An alanine, with only a methyl group for a side chain, sits amid the helical part of the site examined here, with a leucine and an isoleucine nearby and charged residues around them. The site belongs to a C-type lectin domain-containing protein from Allacma fusca.

Target sequence: MTDRLYKQLEAFAICGSRREDFRLAEIDSPEKILEVREFLLRTEYATAWIAGRTGVCPFRDYVWGEDVQERPMNYTNWRKTPAPGDITDTEWCQAGIIVSDNPPAKWELVHQDSLHHALCELYK

Starting 76-residue minibinder: GKSREEIIREMVEEYFEESSESSSSSSSSESEEDRDRRRMLRYLYRIFEENAPYYSRRTRYRILTMMLELLQELQQ

Here is the predicted structure of the unmutated complex.
């Protein structure tokens, strides 16, 4: 794994290109939080992309993945739950989710073109 | 005329055809950064070709733009 920073779409691509059955991580259960914490501790990264992002605008849905079958998000682990008025509708169309080390493994919504490390996972 | 999508697709195809030749260039190693860029470009091209009719207009635009950016960086 390189120590490089990526835009979110690059993070999707670098994880997806690395190995068969590798992807940008979908943190869809509390059990995965421990893996995220271990990753951030081991790497000393402040932030890393996960596969969560805003869905179809102007709807304020969150989805996993960049593929054609965007999976709806049921589990969330926000540092602070985004509220109406925190960002404009236009910004909702351009946001992705990172995990951070303070507090560890909590989610933040950031612009999809900001630069962060990538958290990959094996999946089936 | 050709659409932007068709132009970008052809540019990427030409890039991989040229880079796949087993030429006399003996071992000049590609940087780690360019290797990653080429892997990302190959991945994006593949998923775009497999799924383009099903992607939203916004997703198609994002993938094509990234493919073009990667290609331009690789050809510097």
């Amino acid at each position: 794994m390189t120590d490089r920073l990526y835009k979110q779409l690059e993070a999707f691509a670098i994880c997806g290109s690395r190995r068969e059955d590798f992807r940008l991580a979908e943190i869809d259960s509390p059990e995965k939080i421990l893996e995220v914490r271990e990753f951030l501790l081991r790497t000393e990264y402040a932030t890393a992309w996960i596969a969560g992002r805003t869905g179809v605008c102007p709807f304020r849905d969150y989805v996993w993945g960049e593929d054609v079958q965007e999976r709806p998000m049921n589990y969330t682990n926000w540092r602070k739950t985004p509220a109406p008025g925190d960002i404009t509708d236009t910004e909702w169309c351009q946001a992705g989710i990172i995990v951070s080390d303070n507090p560890p493994a909590k989610w933040e919504l950031v612009h999809q073109d900001s630069l962060h490390h990538a958290l990959c996972e094996l999946y089936k | 005329g050709k659409s932007r999508e068709e132009i970008i697709r052809e540019m990427v195809e030409e890039y991989f055809e040229e880079s796949s030749e087993s030429s006399s260039s003996s071992s000049s190693s590609e940087s780690e950064e360019d290797r990653d860029r080429r892997r990302m470009l190959r991945y994006l091209y593949r998923i775009f070709e497999e799924n383009a009719p099903y992607y939203s207009r916004r997703t198609r635009y994002r993938i094509l733009t990234m493919m073009l950016e990667l290609l331009q960086e690789l050809q510097q």

All structures and all shifts in binding were computed, and none was checked experimentally. The binder's second and third helices formed most of the interface. Each candidate was made from and compared with the current lead, initially the starting design, and its substitutions were carried forward only if it became the lead.

The first candidate combined p.Tyr43Phe and p.Arg46Glu. Binder Tyr43 lay against target Ala13, Gly16 and Ser17 and hydrogen-bonded to Glu66, while Arg46 grazed target Gly16. Predicted binding was greatly reduced, and no reliable complex emerged. Loss of the hydrogen-bonding hydroxyl may have contributed, although the two changes were not separated.

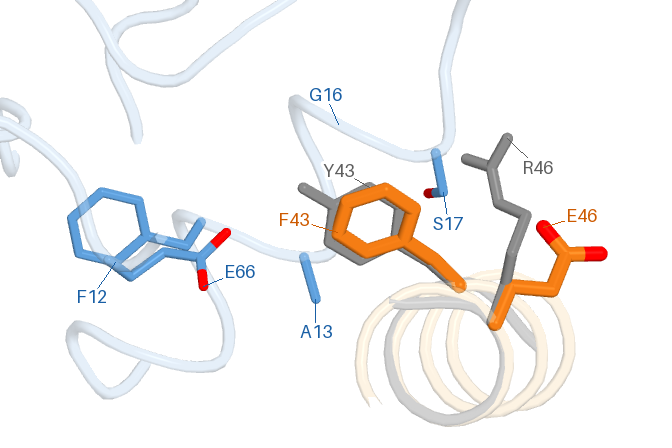
p.Tyr43Phe and p.Arg46Glu are overlaid on the lead's pose near target Gly16 and Glu66, with old side chains gray, new ones orange and target residues blue. These views use one predicted model apiece and draw its polar contacts as dashes; the description keeps to bonds found in a majority of the models.

Next came p.Arg39Glu, at a residue brushing target Ser17, and p.Tyr54Arg, at one resting on target Val68. The modelled interaction became stronger, and this candidate became the current lead. Both contacts persisted, although binder Arg58 lost its hydrogen bond to target Gln112. The new charges may have suited nearby target Arg18 and Asp67, respectively, but no new salt bridge appeared.

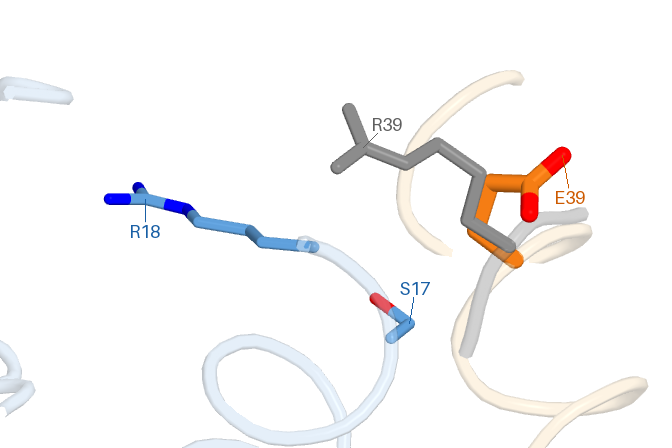
p.Arg39Glu is shown with target Ser17 and Arg18.

The third candidate carried p.Glu39Ser, p.Arg58Lys and p.Ile63Pro. Binder Glu39 and Ile63 lightly touched target Ser17 and Leu9, while Arg58, close to the like-charged target Arg53, lay against Cys93 and hydrogen-bonded to its backbone. The combination was predicted to be harmful. Lys58 merely grazed target Cys57, and binder Tyr55 no longer packed against target Asp67. Both the lost hydrogen bond and a proline within a helix were plausible causes.

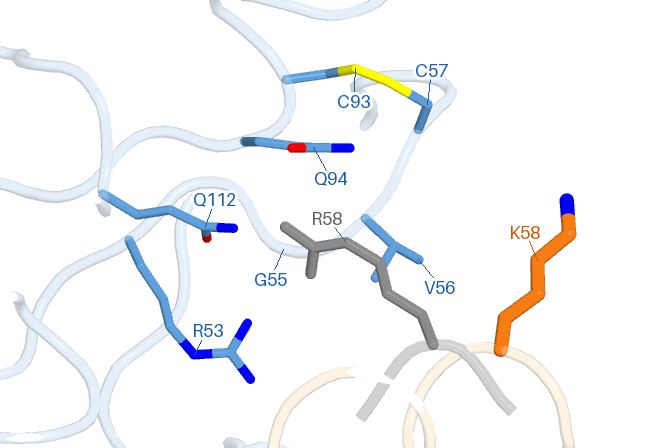
p.Arg58Lys is shown with target Arg53, Cys57 and Cys93.

Another candidate joined p.Glu32Ile, p.Glu39Asp and p.Met66Trp. Binder Glu32 had no stable partner, Glu39 skimmed target Ser17, and Met66 packed against target Lys7, Leu9 and Glu10. A large predicted loss followed, with no dependable pose. The rigid indole may have been too bulky for space that a flexible methionine had occupied.

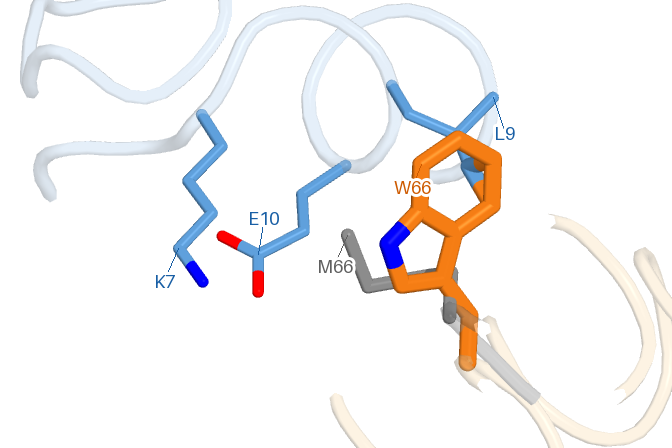
p.Met66Trp is shown with target Lys7, Leu9 and Glu10.

The pair p.Asp36Pro and p.Asn51His altered both ends of the second helix's binding face. Binder Asp36 formed a salt bridge with target Arg4, hydrogen-bonded to Tyr6 and packed against Ile14; Asn51 met target Val68. Predicted binding fell sharply, leaving the binder's placement uncertain. Proline removed the charge and probably disturbed the helix as well.

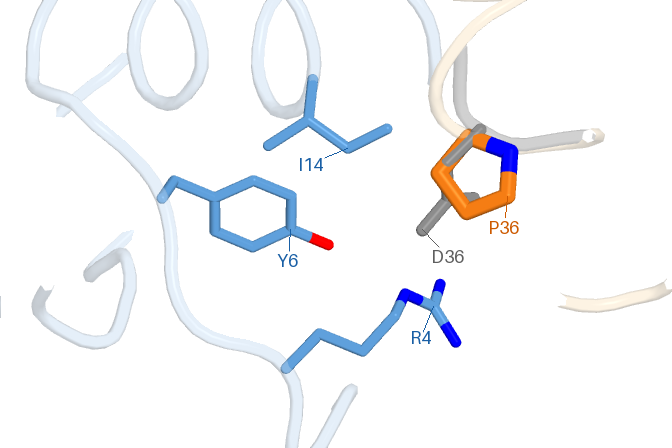
p.Asp36Pro is overlaid on the lead's pose beside target Arg4, Tyr6 and Ile14.

The same aspartate changed in p.Asp36Gly, accompanied by p.Ile47Val and p.Tyr55Phe. Binder Ile47 had grazed target Glu66, and Tyr55 had covered target Asp67 and Val68. These were predicted to be very damaging together, and no convincing complex formed. Glycine could replace none of the aspartate's side-chain contacts, perhaps outweighing the two conservative changes.

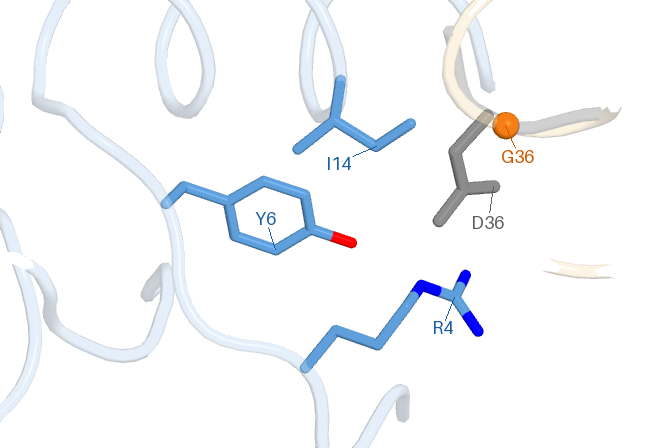
p.Asp36Gly is overlaid on the lead's pose beside target Arg4, Tyr6 and Ile14.

The seventh candidate brought together p.Asp36Arg, p.Tyr43Phe and p.Asn51Leu, replacing residues that contacted target Arg4, Glu66 and Val68, respectively. The modelled interaction was much weaker and lacked a trustworthy geometry. An arginine facing target Arg4 would be expected to repel it, and the bond to Glu66 was again impossible; either could have mattered.

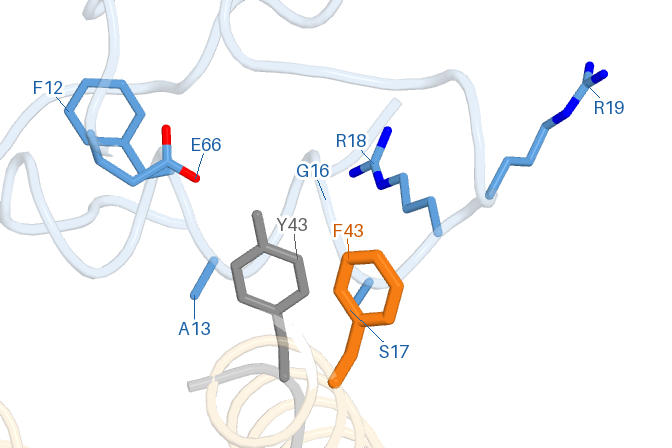
p.Tyr43Phe is overlaid on the lead's pose near target Ala13, Ser17 and Glu66.

In the third helix, p.Arg62Asn replaced a residue that packed against and hydrogen-bonded to target Gln112, and p.Ile63Thr one that just reached target Leu9. The result was a severe predicted loss, without a credible pose. Asparagine was perhaps too short to maintain the bond, though its individual effect was unresolved.

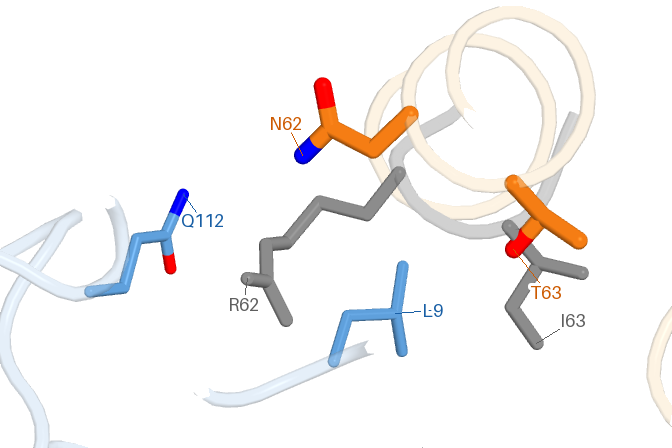
p.Arg62Asn and p.Ile63Thr are shown with target Leu9 and Gln112.

The substitutions p.Ser3Pro and p.Glu18Ala affected a loop and the first helix, where neither original residue had a lasting target contact. Predicted binding was essentially unchanged, and the current lead was retained. The replacements also stayed clear of the target, which probably explained their neutrality.

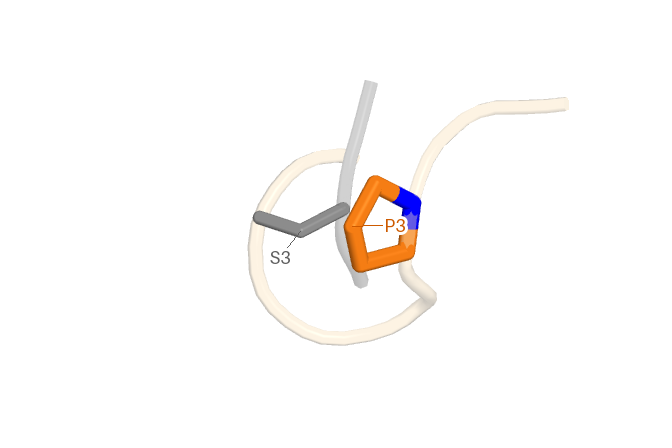
p.Ser3Pro is shown with no target residue near enough to draw.

The tenth candidate comprised p.Arg46Glu, p.Ile63Thr and p.Met66Val. In the current lead, Arg46 had no persistent contact, Ile63 brushed target Leu9, and Met66 lay against target Lys7, Leu9 and Glu10. Predicted binding was improved, making this the new lead. Val66 kept target Leu9 and Glu10, Thr63 still brushed Leu9, and Glu46 remained unengaged. Elsewhere, binder Tyr43 gained packing against target Glu66, while Asp36 lost its bond to target Tyr6 and now paired with Arg18. Compact valine may have let the helices settle differently, but credit could not be apportioned. Glu46 and Thr63, both previously seen in weaker candidates, were evidently acceptable in this setting.

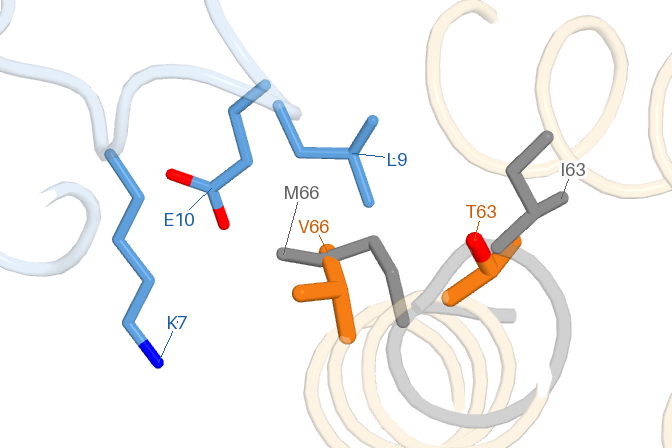
p.Met66Val and p.Ile63Thr are shown with target Lys7, Leu9 and Glu10.

p.Arg62Asn then returned with p.Ser23Gly. Binder Arg62 now packed against target Leu9 as well as bonding to Gln112, whereas the loop residue Ser23 had no steady partner. The modelled interaction weakened. Asn62 only skimmed target Leu9, Gln112 and Asp113, suggesting a cost to shortening the side chain, although added loop flexibility could also have contributed.

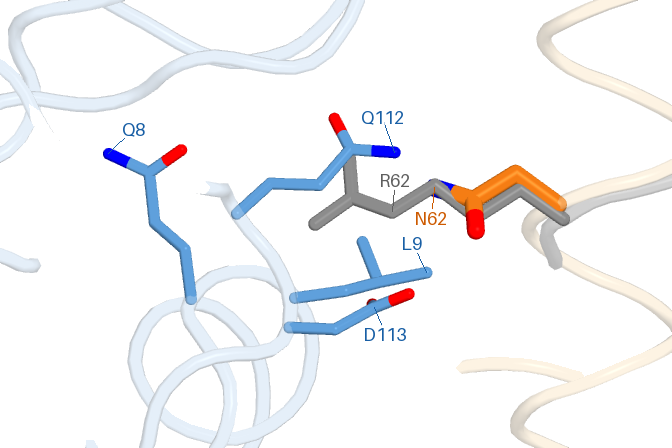
p.Arg62Asn is shown with target Leu9, Gln112 and Asp113.

A further candidate placed p.Arg62Asn, again removing the bond to target Gln112, alongside p.Phe16Leu and p.Arg60Lys, at positions without stable contacts. This set was predicted to be tolerated, but did not displace the lead. Asn62 made only glancing contact with target Leu9 and Gln112. The arginine therefore seemed dispensable in some contexts; the contacts did not explain why.

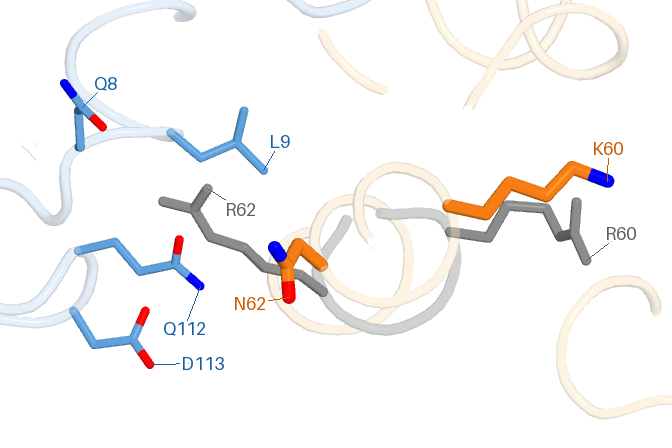
p.Arg62Asn and p.Arg60Lys are shown with target Leu9, Gln112 and Asp113.

With p.Ser56Ala and p.Glu69Ser, the changes fell on a loop residue grazing target Asp67 and on the salt-bridge partner of target Lys7. Predicted binding was reduced. Ala56 kept its light contact, but Ser69, short and uncharged, no longer engaged the target, making the broken ion pair the likelier cause.

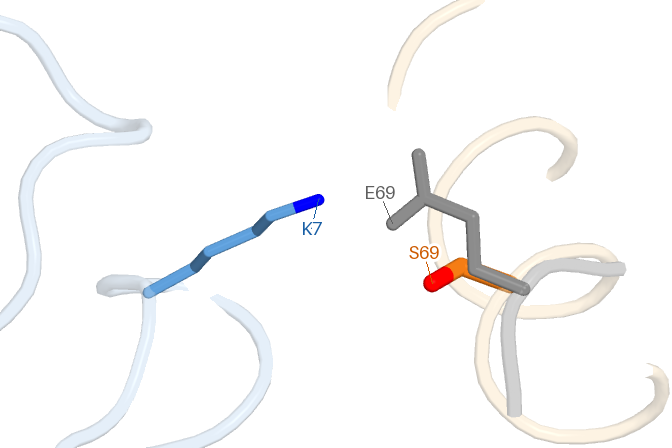
p.Glu69Ser is shown with target Lys7.

The fourteenth candidate contained p.Asp36Glu, p.Met40Asn and p.Arg62Leu. Binder Asp36 contacted target Ile14 and Arg18, Met40 spanned target Tyr6, Glu10, Ala13 and Ile14, and Arg62 reached target Leu9 and Gln112. The trio was predicted to be highly harmful, and no pose could be trusted. A short, polar asparagine seemed poorly suited to the largely hydrophobic patch beneath the methionine.

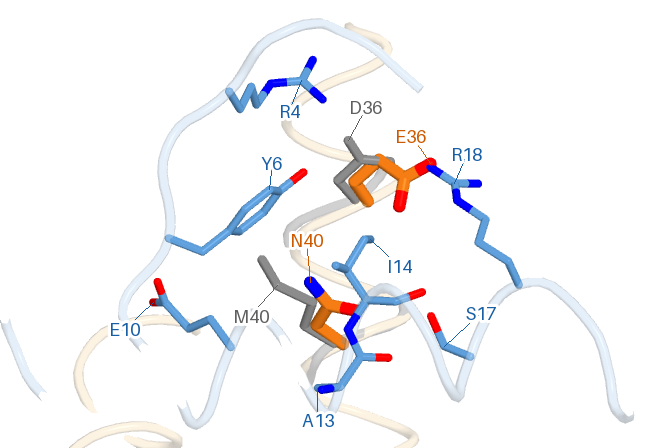
p.Met40Asn and p.Asp36Glu are overlaid on the lead's pose near target Tyr6, Ala13, Ile14 and Arg18.

The substitutions p.Glu39Ile, p.Leu44Lys and p.Tyr55Trp followed. Binder Glu39 bordered target Ser17, Leu44 rested on target Leu9 and Ala13, and Tyr55 covered target Asp67 and Val68. The modelled interaction weakened drastically, with no well-defined complex. Burying a lysine against nonpolar residues was a likely penalty, possibly compounded by the larger tryptophan.

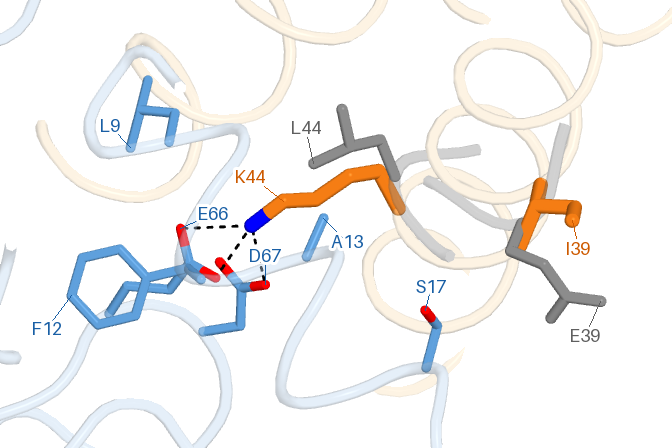
p.Leu44Lys and p.Glu39Ile are shown with target Leu9, Ala13 and Ser17.

Another set, p.Glu39Thr, p.Asn51Lys and p.Glu69His, replaced residues that met target Ser17, Val68 and Lys7, respectively. It produced a large predicted loss. Thr39 and Lys51 retained those contacts, but His69 only brushed target Lys7 and Glu10, and binder Tyr43 lost its packing against target Glu66, while Asp36 gained contact with target Arg4. As with serine at position 69, the missing salt bridge probably contributed.

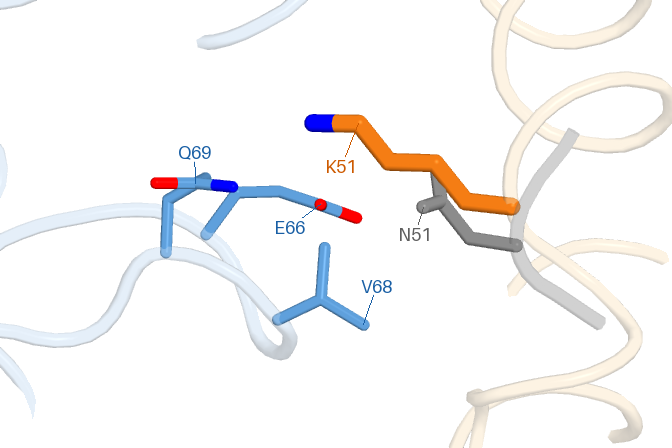
p.Asn51Lys is shown with target Glu66, Val68 and Gln69.

The best design was thus the tenth candidate, carrying p.Arg39Glu, p.Arg46Glu, p.Tyr54Arg, p.Ile63Thr and p.Met66Val. Its predicted binding was greatly improved over the start, and its interface was modelled with confidence.

Final sequence: GKSREEIIREMVEEYFEESSESSSSSSSSESEEDRDRREMLRYLYEIFEENAPRYSRRTRYRTLTVMLELLQELQQ

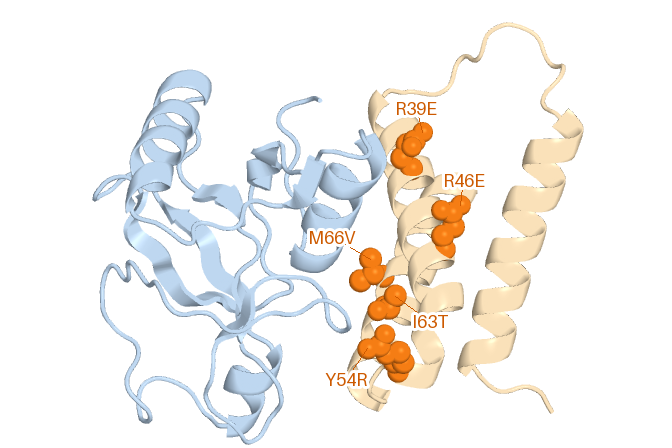
The final complex is shown with the target pale blue, the binder pale orange and the substituted side chains as orange spheres.

Although no substitution was tested alone, the predictions favored a hydrophobic center: binder Met40 and Leu44 over target Leu9, Ala13 and Ile14, with a compact Val66 beside Leu9. Around it they favored binder Tyr43, with its hydroxyl bonded to target Glu66, and acidic Asp36 and Glu69 opposite target Arg18 and Lys7. Binder Asn51, Arg54 and Tyr55 covered target Val68, Thr59 hydrogen-bonded to target Asp67, and the long Arg62 bonded to target Gln112, though it was not always required. The modelled results argued against polar or charged residues at binder positions 40 and 44, great bulk at 66, prolines within the contacting helices, and removal of the tyrosine hydroxyl at 43 or the negative charge at 36 or 69.